The part of this toxin that the nanobody covers is mostly a helical face, greasy along one stretch and polar at one end, with a strand residue at its edge. The target is a type II toxin-antitoxin system mRNA interferase toxin of the RelE/StbE family, from Parcubacteria group. Toxins of this family cut messenger RNA.

Target sequence: MIAVHFKPTFVRQFKKLPSDLQDEVIEKIHEFKHSKNHKKLKVHKLRGALKNYYSFSIDYKNRIVFQYENNREVVFVYIGDHNIYR

Starting nanobody: QVKLEESGGGSVQTGGSLRLTCAASGRTFSVSVMGWFRQAPGKEREFVSGILLLLGITGYADSVKGRFTISRDNAKNTVDLQMNSLKPEDTAIYYCAAPALRSLRDSVSDYDYWGQGTQVTVSS

Predicted starting complex, target first:
Amino acid sequence: MIAVHFKPTFVRQFKKLPSDLQDEVIEKIHEFKHSKNHKKLKVHKLRGALKNYYSFSIDYKNRIVFQYENNREVVFVYIGDHNIYR
Amino acid sequence: QVKLEESGGGSVQTGGSLRLTCAASGRTFSVSVMGWFRQAPGKEREFVSGILLLLGITGYADSVKGRFTISRDNAKNTVDLQMNSLKPEDTAIYYCAAPALRSLRDSVSDYDYWGQGTQVTVSS
Repeated sequence: MIAVHFKPTFVRQFKKLPSDLQDEVIEKIHEFKHSKNHKKLKVHKLRGALKNYYSFSIDYKNRIVFQYENNREVVFVYIGDHNIYR
Repeated sequence: QVKLEESGGGSVQTGGSLRLTCAASGRTFSVSVMGWFRQAPGKEREFVSGILLLLGITGYADSVKGRFTISRDNAKNTVDLQMNSLKPEDTAIYYCAAPALRSLRDSVSDYDYWGQGTQVTVSS
């Protein structure tokens, strides 16, 4: 399983989400921790200014953005609408 | 299936302390929250405290805020409730509970798995 760490900004963003979306985020994070689920979550490397970051899907409009610390550890840095790139 | 077991209950005088532990076993990967509820004689079961295990987000009922502290050990799938400055009105059966893969909630109906309960008695 992949170990997941959370930046304080991610935790604040999570707290602001509606409870239905919070439930879905929790489910997707548990799925993400098993690398076999990465294809169905659409885990992929980002391009351009965010080229050192990855993301995966919560639903059709919401994404988690993260970085690898190593092959088995990640840090979640953002949760929200994919229209917000910076 | 998830099995929850409480321990640490007992009797104590007003102003005393107790530490409750809830241990989860079985399909614990489906457990997102561990919460404490309590039921005094003749009253409905009420929320006491809870913790969202993955993110460490905690919640407390107003009646216990500042006196009770919830903490987790994700490696052992256990949650402790440190109860300080106990009062006679804290006398109740304390239950630990968990919903499947949900955020922290304070309603009895949102919880799917329940322990057997442990008695806490606070005397004058």

Residue numbers run sequentially along each chain as shown, so the nanobody's may differ from antibody schemes. The complexes here are models, and every binding outcome is a prediction computed from them, not a measurement.

In the starting model, the binder's CDR2 residues L52, L54, L55 and I57 lay over the target's F6, F10, V11, F14, I26 and I29, with I57 also against K15. In CDR3, binder L101 sat on target H30, R102 and R105 met target D23, with a salt bridge from R105, and S103 hydrogen-bonded to target Q22 and, through its backbone, to D23. The starting design was the first parent, the running best against which each trial was judged.

Trial 1 combined F29L, V31P and L52I. By the model's reckoning, the triple variant was a far weaker binder than the parent, which stayed in place. In the parent, F29 (CDR1) only grazed target H30, V31 had no steady contact, and L52 (CDR2) lay against target F14 and I26. The model could not place the variant with confidence, so its contacts are unknown. Proline may have stiffened CDR1, but the edits were never separated.

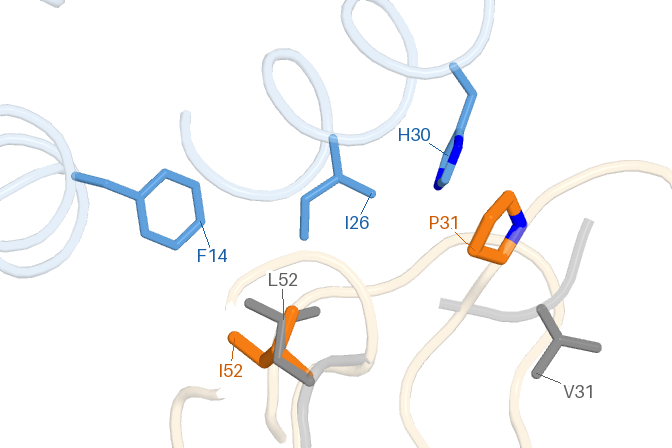
Close-up of V31P and L52I near target F14, I26 and H30, with old side chains gray, new ones orange and target residues blue. These views use one predicted model apiece and draw its polar contacts as dashes; the discussion ignores those that don't recur across predictions.

Trial 2 combined L54I, L55Y and L101M. If these edits were made, the binder was predicted to bind the target much worse, and the parent was kept. L54 had packed against target F6 and I29, L55 against F6, F10 and F14, and L101 in CDR3 against H30. No trustworthy placement emerged for the replacements. Tyrosine brought a bulky, partly polar group to a greasy site, a possible cause, though the trial cannot single it out.

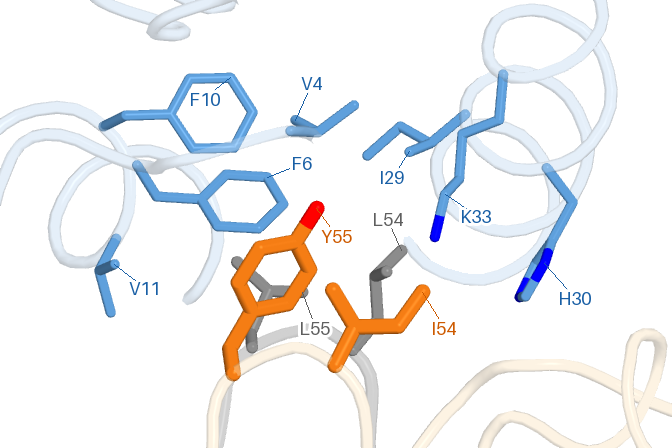
Close-up of L54I and L55Y, laid onto the parent's pose, near target F6, F10, V11 and I29.

Trial 3 made one edit, L54F. With L54F, the binder was expected to bind the target far less avidly, so the parent did not change. The leucine had nestled against target F6 and I29, and the model gave no reliable pose with phenylalanine there. Both side chains are greasy, so size is the likelier problem: the aromatic ring may have been too large for the space.

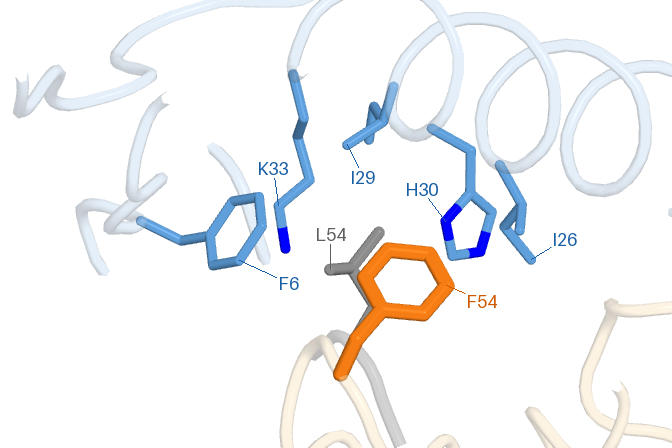
Close-up of L54F near target F6, I26, I29, H30 and K33.

Trial 4 made the single edit L55W. By the model's reckoning, the L55W variant was a much weaker binder than the parent, and was not carried forward. L55 had rested among three target phenylalanines, F6, F10 and F14. An aromatic residue might seem at home there, yet the model lost confidence in the complex. Tryptophan is far bulkier than leucine, and it probably crowded this part of CDR2.

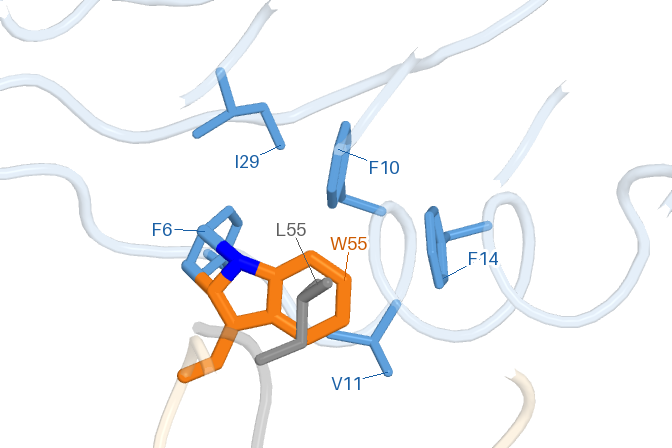
Close-up of L55W near target F6, F10, V11, F14 and I29.

Trial 5 made the single edit I57P. If I57P was made, the binder was predicted to bind the target far worse, leaving the parent as it was. I57, also in CDR2, had covered target V11 and F14 and the side of K15. With proline, the predicted pose was too uncertain to read. Proline's ring restricts the backbone and offers less greasy reach than isoleucine, either of which could have hurt.

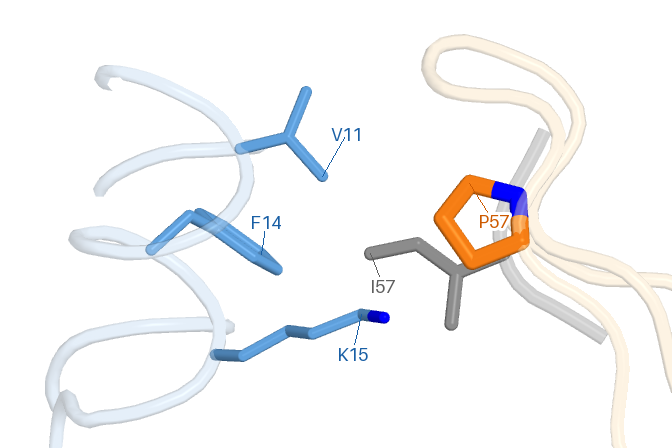
Close-up of I57P, laid onto the parent's pose, near target V11, F14 and K15.

Trial 6 combined F29L, L55F and L101E. With these edits, the binder was expected to bind the target much less avidly, and the parent held. F29 had only brushed target H30, L55 had packed against F6, F10 and F14, and L101 had covered H30. None of the new side chains had a dependable position. L101E replaced a greasy group with a charged one, and L55F added bulk; the trial does not show which edit mattered.

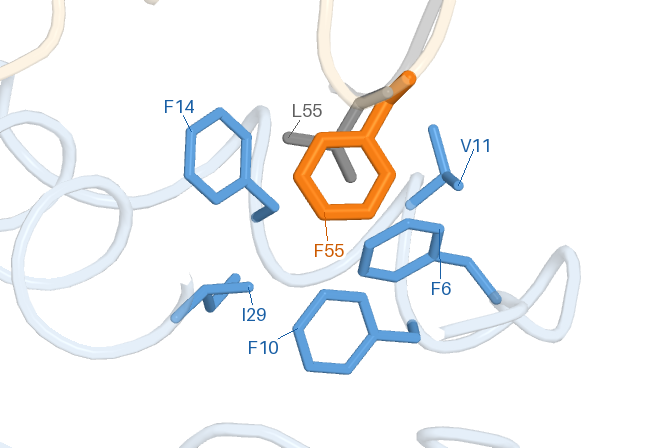
Close-up of L55F, laid onto the parent's pose, near target F6, F10, V11, F14 and I29.

Trial 7 combined F29R, L52F and L55G. By the model's reckoning, this variant was a far weaker binder than the parent, which remained unchanged. L52 had packed on target F14 and I26, and L55 on F6, F10 and F14, while F29 lay at the margin near H30. The model settled on no convincing arrangement for the variant. Glycine has no side chain to cover the phenylalanines, a plausible loss, but L52F and F29R changed too.

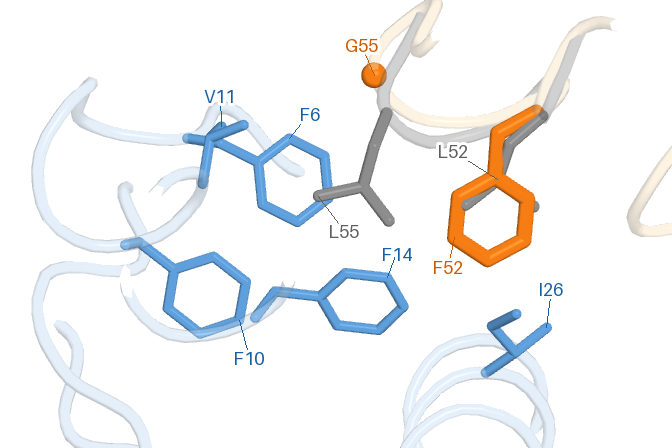
Close-up of L52F and L55G, laid onto the parent's pose, near target F6, F10, V11, F14 and I26.

Trial 8 made the single edit A100I, in CDR3. If A100I was made, the binder was predicted to bind the target better, and the variant became the new parent. Neither the alanine nor the isoleucine made a steady contact with the target. The contacts therefore do not explain the gain. A larger greasy side chain may have steadied CDR3 from within the binder, but that is only a guess.

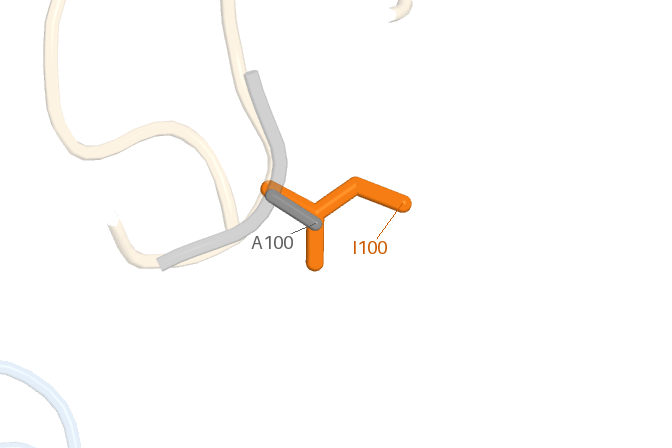
Close-up of A100I, with no target residue near enough to be drawn.

Trial 9 made the single edit S103F on the A100I parent. With S103F, the binder was expected to bind the target far less avidly, so the parent stayed. S103 had packed against target Q22 and hydrogen-bonded to it, while its backbone hydrogen-bonded to target D23. The variant had no confidently predicted pose in which to look for these contacts. Phenylalanine is much larger than serine and may not have fitted so close to the helix.

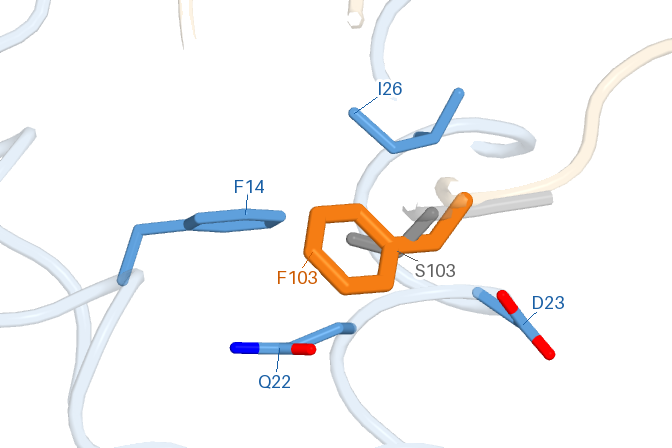
Close-up of S103F near target F14, Q22, D23 and I26.

Trial 10 made the single edit I57F. By the model's reckoning, the I57F variant was a weaker binder than the parent, and was set aside. Here the complex could still be read: F57 kept its packing on target F14 and K15 but lost V11, which I57 had also covered. The wider, flatter ring probably matched this spot less well than the compact isoleucine.

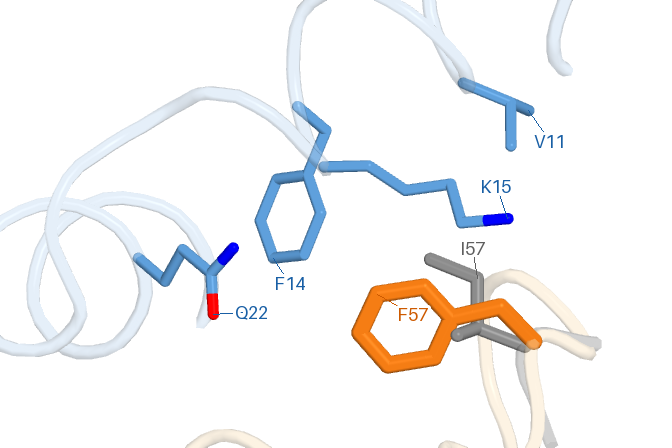
Close-up of I57F near target V11, F14, K15 and Q22.

Trial 11 made the single edit L101V. If L101V was made, the binder was predicted to bind the target worse, and the parent was retained. L101 had packed against target H30; V101 no longer did, and came only marginally near D23. Nearby, binder R102 picked up packing on target I26, and S103 exchanged its hydrogen bond to Q22 for one to D23. Valine is shorter than leucine, so it may simply not have reached H30.

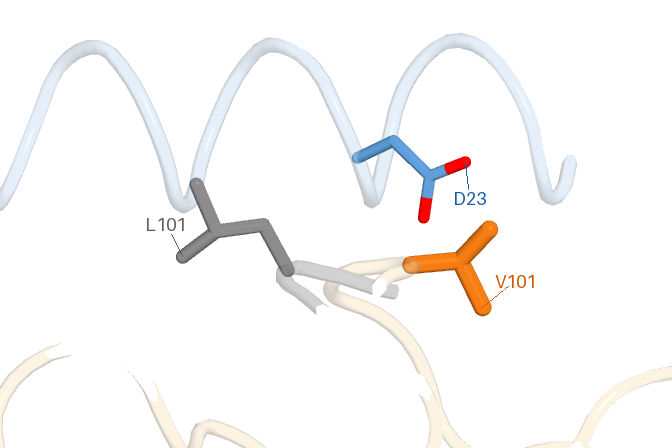
Close-up of L101V near target D23, with the old binder laid onto the new pose.

Trial 12 combined L54I, S103A and R105K. With these edits, the binder was expected to bind the target less avidly, so the parent stood. I54 kept target F6 but lost I29. A103 gave up the side-chain hydrogen bond to Q22, yet kept its packing there and the backbone hydrogen bond to D23. K105 preserved the salt bridge with D23 and a hydrogen bond to S19, and binder F29 gained packing on target H34. The poorer cover by I54 could account for the result, though three edits were mixed.

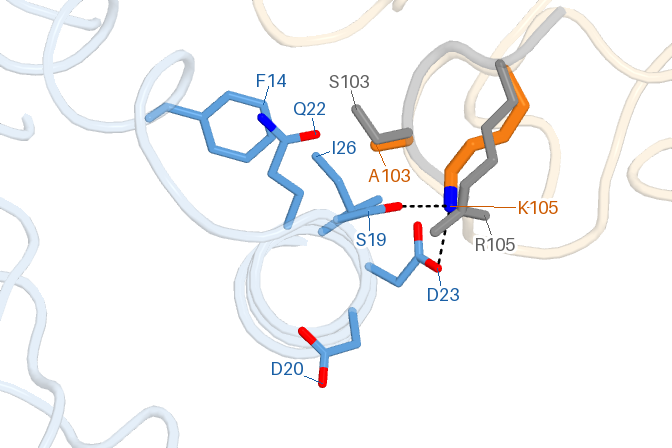
Close-up of S103A and R105K near target S19, D20, Q22 and D23.

Trial 13 combined S30G, S103A and R105K. By the model's reckoning, this variant was a stronger binder than the parent, and it took over that role. A103 again lost the hydrogen bond to target Q22 but kept the packing and the backbone bond to D23. K105 held its salt bridge with D23 without the bond to S19 that R105 had made. G30 came just within reach of H30, F29 packed on H34, and L101 added E27. Trial 12 shared S103A and R105K, so the difference between the two lies in L54I, S30G or both.

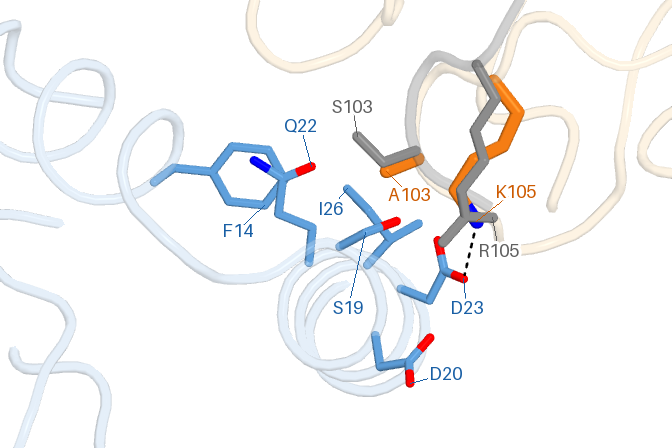
Close-up of S103A and R105K near target S19, D20, Q22 and D23.

Trial 14 made the single edit A103D on this new parent. If A103D was made, the binder was predicted to bind the target much worse, and the parent was not replaced. A103 had packed on target Q22, with its backbone hydrogen-bonded to D23. The model offered no firm pose for the aspartate. Its negative charge would have come close to the like charge of target D23, so repulsion is a reasonable suspect.

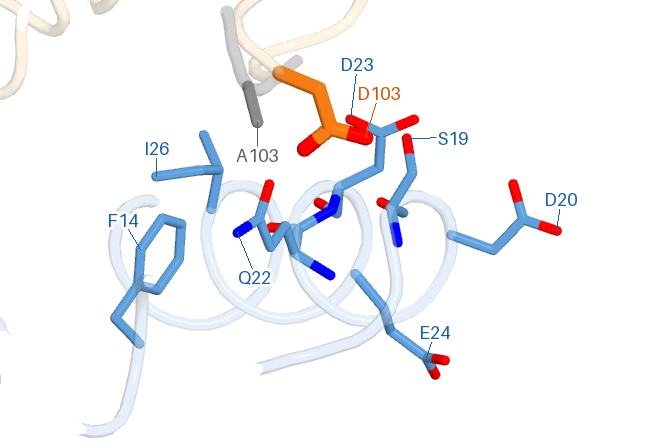
Close-up of A103D, laid onto the parent's pose, near target S19, Q22, D23 and E24.

Trial 15 made the single edit M34I, in CDR1. With M34I, the binder was expected to bind the target about as before, and the parent was kept. Residue 34 made no steady contact with the target in either form. Binder F29 gained a backbone hydrogen bond to target H30, but this brought no clear predicted benefit. Exchanging one greasy side chain for another away from the interface probably altered little.

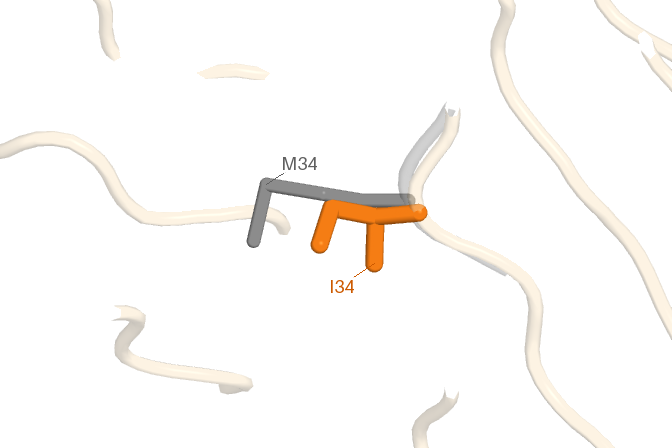
Close-up of M34I, with no target residue near enough to be drawn.

Trial 16 made the single edit P99I, at the start of CDR3. By the model's reckoning, the P99I variant was a stronger binder than the parent, and replaced it. Residue 99 did not steadily touch the target before or after. Elsewhere, binder L55 gained packing on target V11 while L101 lost E27, a modest exchange that does not clearly explain the gain. Removing proline may have let CDR3 settle differently.

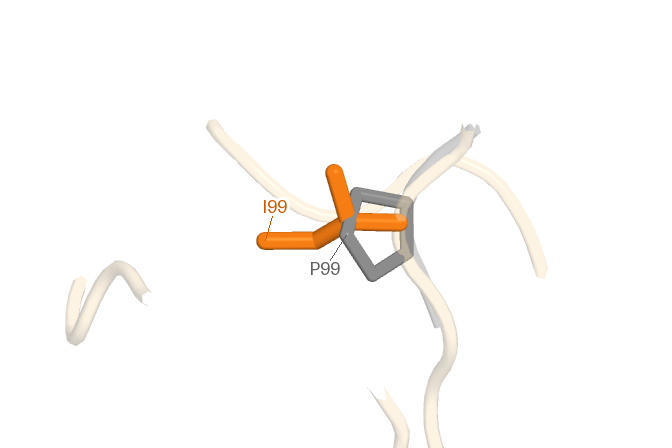
Close-up of P99I, with no target residue near enough to be drawn.

Trial 17 made the single edit A103L. If A103L was made, the binder was predicted to bind the target far worse, so the parent stayed as it was. The alanine had fitted against target Q22 with its backbone bonded to D23; with leucine, the model had no confidence in the pose. Leucine is uncharged, so charge cannot be the trouble here. Its extra bulk is the likelier one.

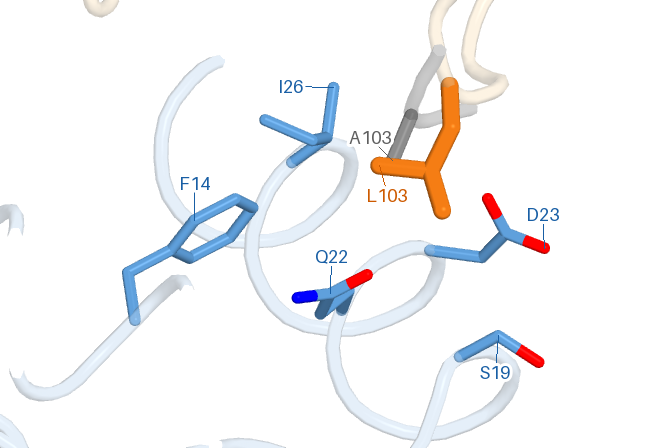
Close-up of A103L near target F14, S19, Q22, D23 and I26.

The overall best was therefore the parent from trial 16, carrying S30G, P99I, A100I, S103A and R105K. It was predicted to bind far better than the starting design, with a confidently modelled interface.

Final design: QVKLEESGGGSVQTGGSLRLTCAASGRTFGVSVMGWFRQAPGKEREFVSGILLLLGITGYADSVKGRFTISRDNAKNTVDLQMNSLKPEDTAIYYCAAIILRALKDSVSDYDYWGQGTQVTVSS

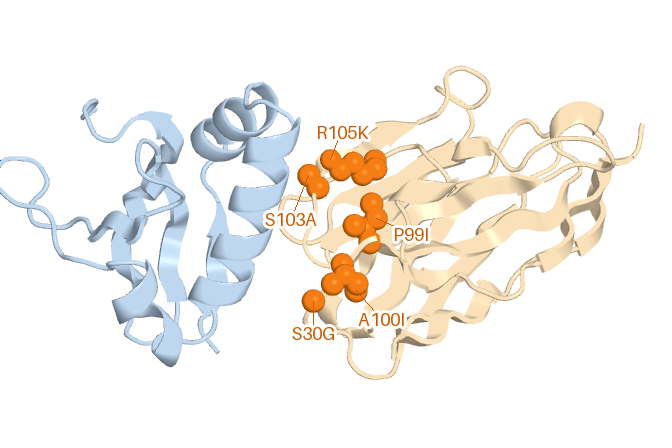
The whole final complex, with the target pale blue, the binder pale orange and the side chains that differ from the start shown as orange spheres.

Taken together, the predictions favor a binder that lays a compact, greasy CDR2 over the target's F6, F10, V11, F14, I26 and I29. Leucine is the choice they support at 54 and 55: L54F and L55W each failed alone, while the other changes there came in losing combinations. L52 is best kept too, with less certainty, since it was never tested alone. At 57, isoleucine was favored over both phenylalanine and proline.

In CDR3, leucine at 101 suits target H30 better than valine does. Position 103 calls for something small and uncharged beside target Q22 and D23: serine and alanine were both tolerated, whereas phenylalanine, leucine and aspartate were not. Position 105 wants a positive charge to pair with D23. Arginine and lysine both supplied it, but R105K was never isolated, so neither can be ranked above the other.

Isoleucine at 99 and 100 was favored despite making no steady target contact, a reminder that residues behind the interface can matter. In CDR1, F29 came to pack on target M1, H30 and H34 in the final model and is worth keeping, though its replacements were only tried alongside other edits. Glycine at 30 belongs to a favorable combination, with its own share unknown. What the predictions warn against most clearly is added bulk at 54, 55 or 103, proline at 57, and negative charge at 103.